# Mutating a minibinder against a YokE-like PH domain

How does a small protein hold on to a surface that mixes oily side chains, charged groups and a stretch of β-strand? It has to cover the nonpolar patches, offer hydrogen bonds to the backbone and avoid stranding charges away from water. That is the problem this site on a YokE-like PH domain-containing protein from Desulfitobacterium poses for a 74-residue minibinder.

The target's sequence: MQEQIDLIERSLLKGEKLLAVGASFPDPTEQVYVTDKRIIVQKIKGFNSTKKEIPLSAIGSVNKKFTLFHGGTLQIVASNDSATVEKIPLDVLQEVKRIIDELLNQPVQDDSVLQQAPLPEQITVNCPGCGATNIK

The starting binder: NPPKSASFELDFRAKSSSGREITVKHFAYYDGGKAWYFFVQTLPKSDEDAAIAKRLRKEARKEAERLIEEVKNQ

A model of the two together, with the target as the first chain:
């Protein structure tokens, strides 16, 4: 998985930034990459792979769905194309949907109450200038 | 005994020189055999913001890998 993220990031246009990564779990054969210019959906089956690149300007809607058999699903509907990624962990799906909505200038209302302590979540900060830390 | 599994959500933050807070949410999933890593970050408004986010992403990934190694060694 990490090698695919590195390959995608190296293939981006000059100045293009990778903003989010999601994939199916536990087998990441369906992957979504969100940049500031496009959404890339990659599907891998054995030696075969497909890759769709949908410019942000072409996106009509992005939907999240939850079903027993397909799990958390991201659906991207564009003018001449569509893509789906299934079995995404629900917390990843929610954050990926949120950043896509923000990119399309249709931001979800950012309410810190929505980030109150879902079990078992911890928020920590530690970096050389500010901080980062552990989550149990 | 079943294989150990774990999941982590790490939230790393820093400020840019313009005062904007840059956040990376980093997710790690371990199913007892493999580990998977995902992230979502603040939408950057400058090249500095993007560089900070990339650094936070790298730091969060290192911490997530460390946590999973601890689970593997229990």
């Amino acid at each position: 998985m990490q090698e695919q993220i590195d390959l995608i990031e190296r293939s981006l246009l000059k100045g293009e930034k990778l903003l989010a990564v999601g994939a199916s779990f536990p087998d990441p054969t369906e992957q979504v990459y969100v940049t500031d210019k496009r959404i890339i959906v990659q599907k891998i089956k054995g030696f075969n792979s497909t890759k769709k690149e949908i410019p942000l300007s072409a996106i009509g809607s992005v939907n999240k769905k939850f079903t027993l058999f397909h799990g958390g699903t991201l659906q991207i509907v564009a003018s001449n194309d569509s893509a789906t990624v299934e079995k995404i962990p629900l917390d990843v799906l929610q954050e990926v949907k949120r950043i896509i909505d923000e990119l399309l200038n249709q931001p979800v209302q950012d309410d810190s109450v929505l980030q109150q302590a879902p079990l078992p979540e911890q928020i920590t900060v530690n970096c050389p200038g500010c901080g980062a830390t552990n989550i149990k | 005994n079943p294989p150990k599994s774990a999941s982590f959500e790490l939230d790393f933050r820093a400020k840019s020189s313009s005062g904007r807070e840059i956040t990376v949410k980093h997710f790690a999933y371990y199913d007892g055999g493999k580990a998977w890593y995902f992230f979502v970050q603040t939408l950057p408004k400058s090249d500095e913001d993007a560089a900070i986010a990339k650094r936070l992403r790298k730091e969060a990934r290192k911490e997530a890998e460390r946590l999973i190694e601890e689970v593997k060694n229990q």

All structures and effects described here are unverified predictions from a structural model, not measurements. Each mutant is compared with the working design, the best binder up to that point.

## Tyrosine in place of Phe12

Hypothetically, would tyrosine in place of the binder's Phe12 make binding worse or better? Neither, the model predicts. Phenylalanine, on the first strand, only grazes the target's Thr124, while tyrosine rests against Ile123. This peripheral contact seems to add little, and the starting binder remains the working design.

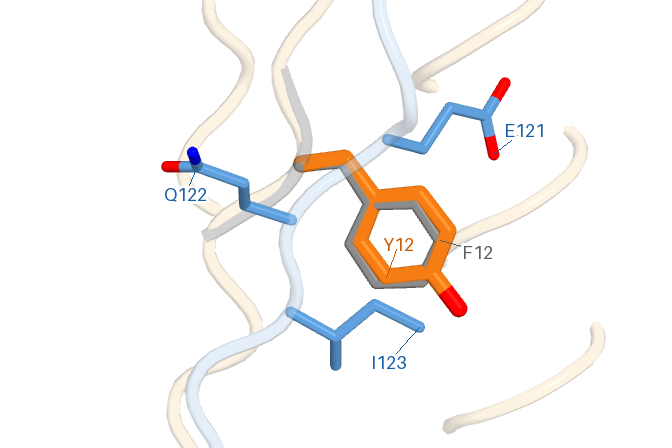
Tyrosine in place of Phe12 near the target's Glu121, Gln122 and Ile123, with the old binder overlaid on the new pose, the old side chain gray, the new one orange and target residues blue. Throughout, dashed lines are the polar contacts of just the one model drawn; the text counts only contacts that most of the models share.

## Aspartate in place of Glu9

Does aspartate in place of the binder's Glu9 strengthen binding? No, predicted binding stays about the same. This first-strand acid sits near another negative charge, the target's Asp91. The pose moves, but the shorter acid is still close to Asp91, so any repulsion presumably persists. Glu9 stays.

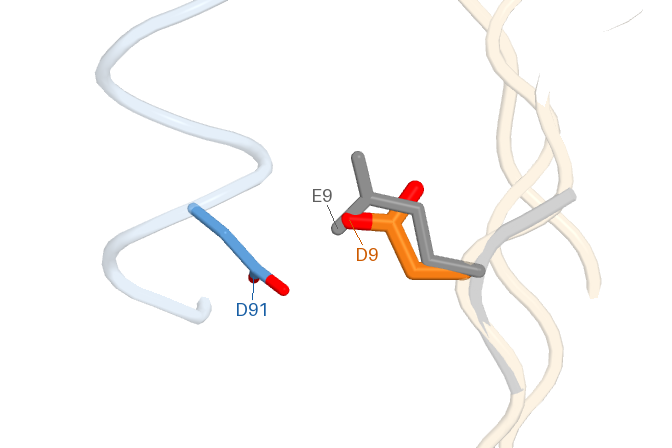
Aspartate in place of Glu9 beside the target's Asp91, with the old binder overlaid on the new pose.

## Asparagine in place of Asp11

By your best estimate, does asparagine in place of the binder's Asp11 strengthen, weaken or preserve binding? Preserves it, by this estimate. Aspartate, also on the first strand, brushes the target's Ile123, Thr124 and Val125, and asparagine brushes Thr124 and Ala132. Neither this loss of charge nor a lost contact between the binder's Pro44 and the target's Lys17 appears to matter much. Asp11 stays.

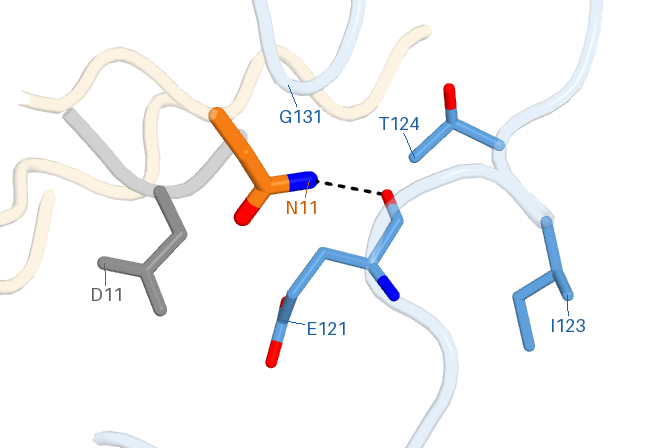
Asparagine in place of Asp11, with the target's Glu121, Ile123, Thr124 and Gly131.

## Isoleucine in place of Phe27

Is isoleucine in place of the binder's Phe27 positive, negative or null for affinity? Negative, the prediction suggests. From the second strand, the ring lies against Asp91, Val92 and Glu95 on a target helix. With isoleucine, the model cannot place the binder reliably. A branched side chain may be a poor substitute for a broad, flat ring here, and the mutation is dropped.

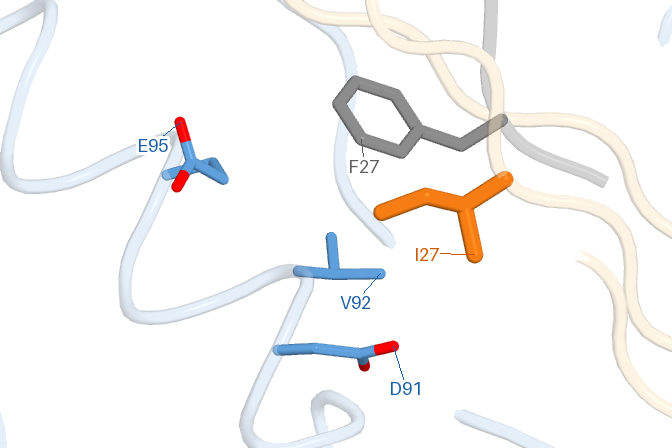
Isoleucine in place of Phe27, with the target's Asp91, Val92 and Glu95.

## Alanine in place of Phe27

Would alanine in place of the binder's Phe27 make binding worse or better? Worse, according to the model. Alanine makes no consistent contact with the helix that the ring covered. Elsewhere, the binder's Arg61 trades a hydrogen bond to the target's Gln2 for a salt bridge to Asp6, and Pro44 loses the target's Lys17. Both replacements suggest that this position needs the ring's reach and shape, so Phe27 stays.

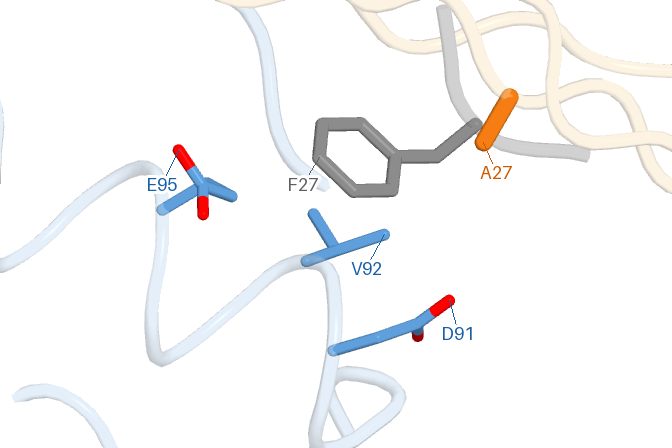
Alanine in place of Phe27, with the target's Asp91, Val92 and Glu95.

## Asparagine in place of Gln41

Does asparagine in place of the binder's Gln41 strengthen binding? No, it is expected to stay about the same. On the third strand, either residue leans on the target's Leu19 and shares a backbone-to-backbone hydrogen bond with it. That bond does not use the side chain, which probably explains the tolerance. Pro44 again loses the target's Lys17, and the working design keeps Gln41.

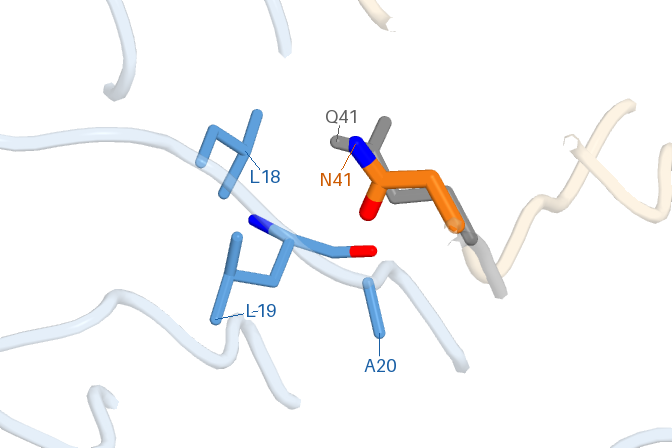
Asparagine in place of Gln41, with the target's Leu18, Leu19 and Ala20.

## Methionine in place of Phe38

What is your best estimate for methionine in place of the binder's Phe38? It strengthens binding, by this estimate. The third-strand ring touches the target's Met1, Val21, Gly22 and Ala23. As the pose adjusts, methionine keeps Gly22 and Ala23 but exchanges the other two for Pro89 and Val92. Its flexible, nonpolar chain plausibly fits between the target's strand and helix better than a rigid ring does. This mutant becomes the working design.

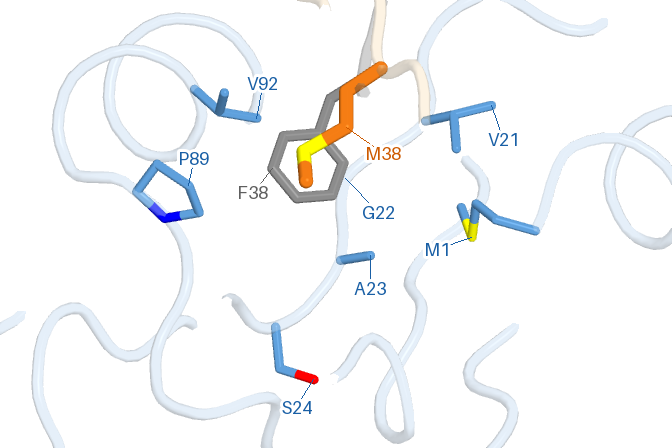
Methionine in place of Phe38, with the target's Met1, Val21 through Ser24, Pro89 and Val92.

## Tryptophan in place of Phe39

How does tryptophan in place of the binder's Phe39 rate for affinity? Positive, most likely, going by the model. Both third-strand rings lie along the target's Leu18, Leu19, Ala20 and Val21, and both residues keep a backbone hydrogen bond with Val21. The binder's Phe27 also regains contact with the target's Glu95. The larger ring might help seat the binder in this setting, but its unchanged neighbours give no clear explanation. Trp39 joins Met38 in the working design.

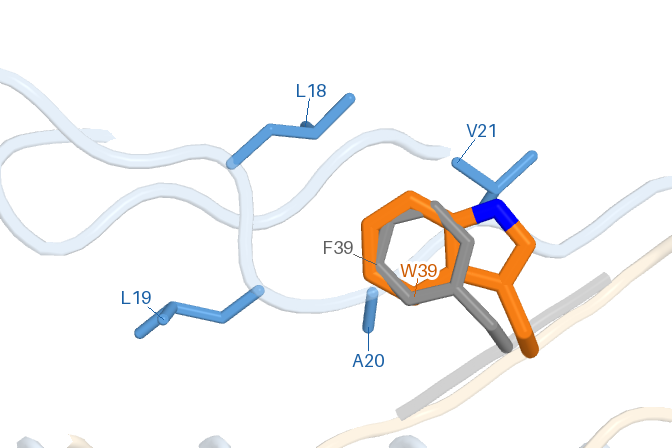
Tryptophan in place of Phe39, with the target's Leu18 through Val21.

## Glutamate in place of Ser5

Hypothetically, would glutamate in place of the binder's Ser5 help or hurt binding? Neither, in the prediction. The loop serine has no lasting partner on the target, whereas glutamate reaches Thr133 in an altered pose. A contact so near the target's chain end may be too peripheral to count. Ser5 stays.

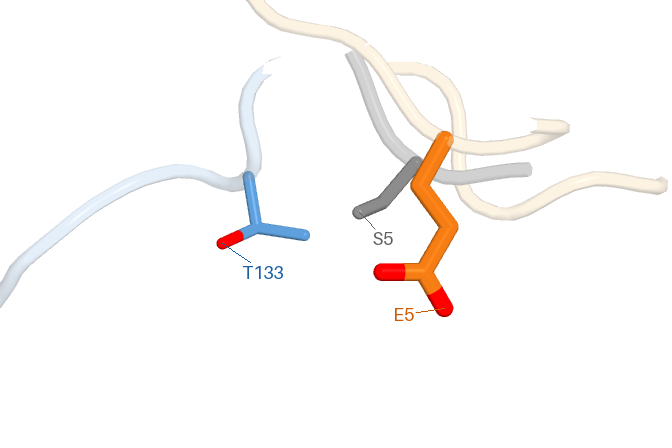
Glutamate in place of Ser5 near the target's Thr133, with the old binder overlaid on the new pose.

## Alanine in place of Glu21

Does alanine in place of the binder's Glu21 strengthen binding? No, computed binding stays about the same. Neither side chain at this second-strand position engages the target consistently, so there is apparently little to lose or gain. Glu21 stays.

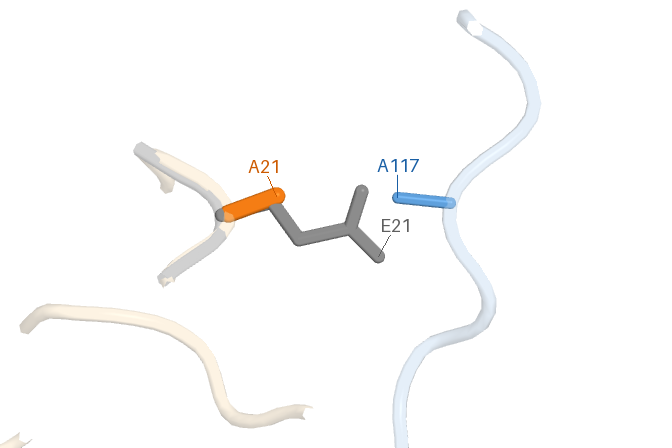
Alanine in place of Glu21 near the target's Ala117, with the old binder overlaid on the new pose.

## Phenylalanine in place of Tyr29

Could you estimate whether phenylalanine in place of the binder's Tyr29 strengthens, weakens or preserves binding? Preserves it, by this estimate. Removing the hydroxyl on this second-strand ring costs a hydrogen bond to the target's Asp91, but contacts with Phe25, Pro89 and Val92 survive. The ring seems to do the work, perhaps because water satisfies Asp91 just as well. Tyr29 stays.

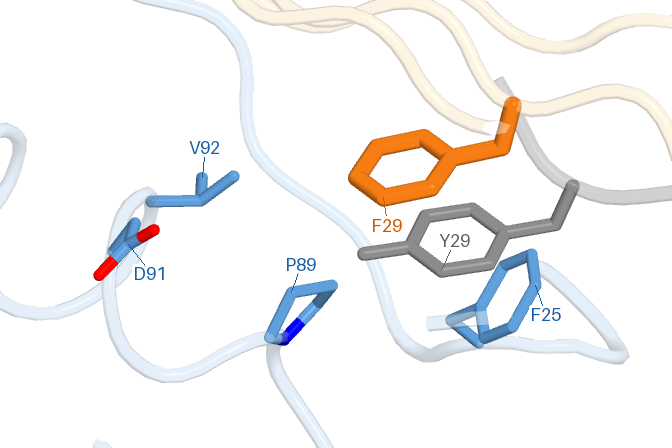
Phenylalanine in place of Tyr29, with the target's Phe25, Pro89, Asp91 and Val92.

## Glutamate in place of Trp36

Is glutamate in place of the binder's Trp36 positive, negative or null for affinity? Positive, most likely, as modelled. Tryptophan, on the third strand, touches the target's Met1, Phe25, Pro26 and Pro28. Glutamate keeps Phe25 and Pro28 and hydrogen-bonds to the backbone of Met1. The binder also repositions, so that its Asp31 meets the target's Phe25 and Pro26 and its Lys34 forms a salt bridge with the target's Asp27. Shedding the bulky ring may let the two loops approach each other. Glu36 enters the working design.

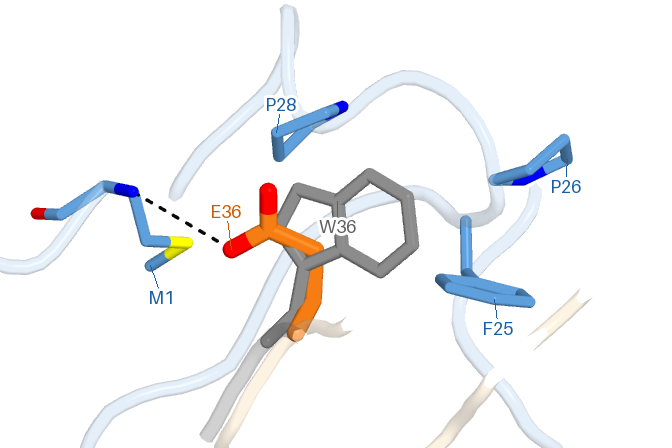
Glutamate in place of Trp36, with the target's Met1, Phe25, Pro26 and Pro28.

## Proline in place of Lys34

Would proline in place of the binder's Lys34 make binding worse or better? Neither, the model suggests. The loop loses its salt bridge to the target's Asp27, and proline only skims Phe25. The pose changes too, and the binder's Asp31 leaves the target's Pro26. The salt bridge thus looks dispensable, as ion pairs exposed to water often are. Lys34 stays.

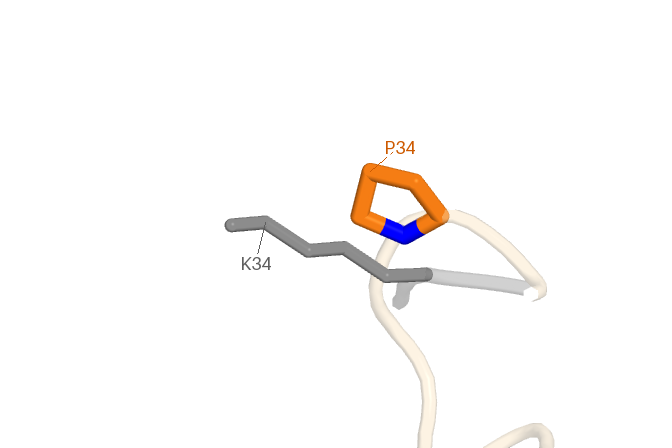
Proline in place of Lys34, with the old binder overlaid on the new pose and no target residue near enough to draw.

## Lysine in place of Met38

Does lysine in place of the binder's Met38 strengthen binding? No, predicted binding gets far weaker. Methionine nestles among the target's Gly22, Ala23, Pro89 and Val92, whereas the lysine mutant has no dependable pose. Lysine is also long and flexible, but this nonpolar spot would probably strip water from its charge without offering a partner. Met38 stays.

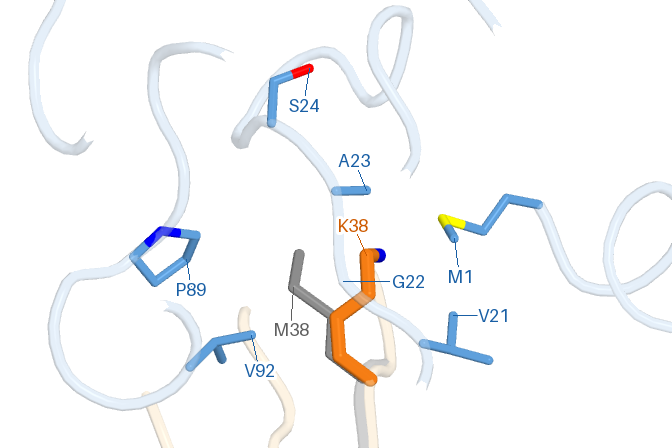
Lysine in place of Met38, overlaid on the earlier design's pose, with the target's Met1, Val21 through Ser24, Pro89 and Val92.

## Threonine in place of Glu36

What would you estimate for threonine in place of the binder's Glu36? It preserves binding, by this estimate. In a shifted pose, threonine still touches the target's Phe25 and Pro28 but lacks the hydrogen bond to Met1. The earlier gain therefore seems to owe more to removing tryptophan than to glutamate's charge or hydrogen bond. Glu36 stays.

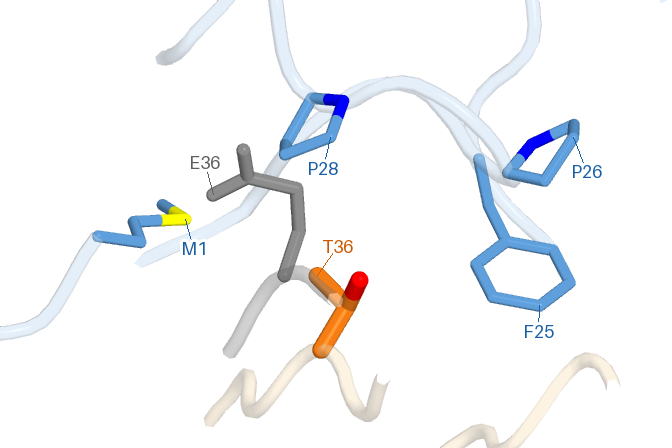
Threonine in place of Glu36, with the target's Met1, Phe25, Pro26 and Pro28.

## Phenylalanine in place of Trp39

How does phenylalanine in place of the binder's Trp39 rate for affinity? Null, most likely, in the model. Contacts with the target's Leu18 through Val21 remain, as does the backbone hydrogen bond. The pose moves, the binder's Arg55 gains a salt bridge to the target's Glu121, and Asp31 loses the target's Pro26. Tryptophan's earlier advantage is not evident now that Glu36 is present, so it may depend on context. Trp39 stays.

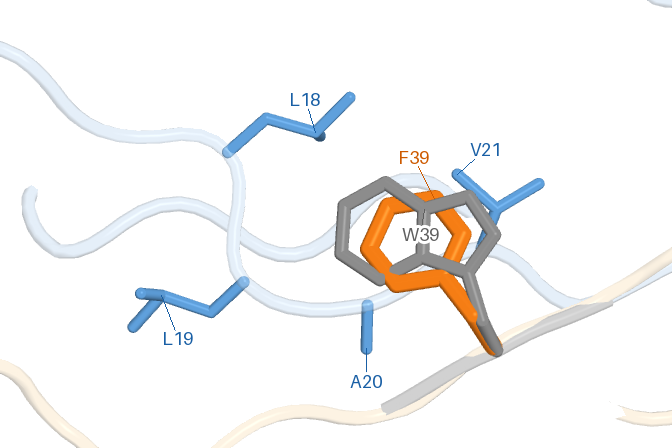
Phenylalanine in place of Trp39 beside the target's Leu18 through Val21, with the old binder overlaid on the new pose.

## The resulting design

The best design overall carries Glu36, Met38 and Trp39. It is predicted to bind far better than the starting binder, and its interface is modelled with confidence.

Its sequence: NPPKSASFELDFRAKSSSGREITVKHFAYYDGGKAEYMWVQTLPKSDEDAAIAKRLRKEARKEAERLIEEVKNQ

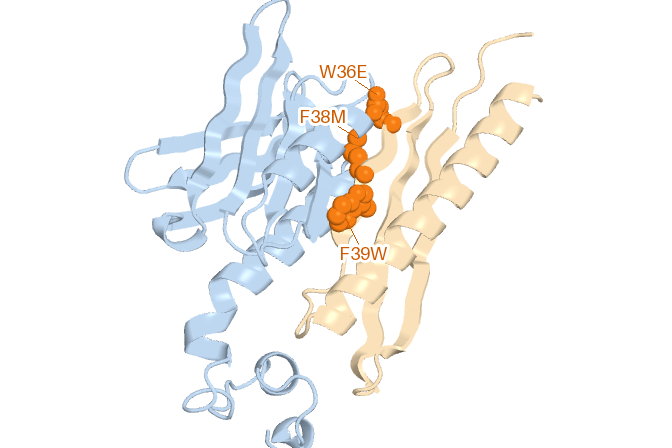
The whole final complex, with the target pale blue, the binder pale orange and side chains that differ from the start shown as orange spheres.

## What this target wants from a binder

The predictions favor a strand that pairs with the target's Leu19 and Val21 through the backbone of binder positions 41 and 39. Glutamine or asparagine serves at 41, and an aromatic ring at 39, with tryptophan ahead in only one of two comparisons. Binder Val40 and Leu43, both untested, add nonpolar contacts with the target's helix.

Among the binder's side chains, the clearest preferences are for flexible, nonpolar methionine at 38, against the target's Gly22, Ala23, Pro89 and Val92, and for phenylalanine at 27, across the helix. Either tyrosine or phenylalanine suits binder position 29, and 36 does better with a smaller polar residue than with tryptophan.

The predictions argue against a positive charge at binder position 38 and against trading the ring at 27 for isoleucine or alanine. The peripheral contacts and individual polar bonds tested here matter little, so the model mainly rewards a well-fitted nonpolar core beside the paired strands.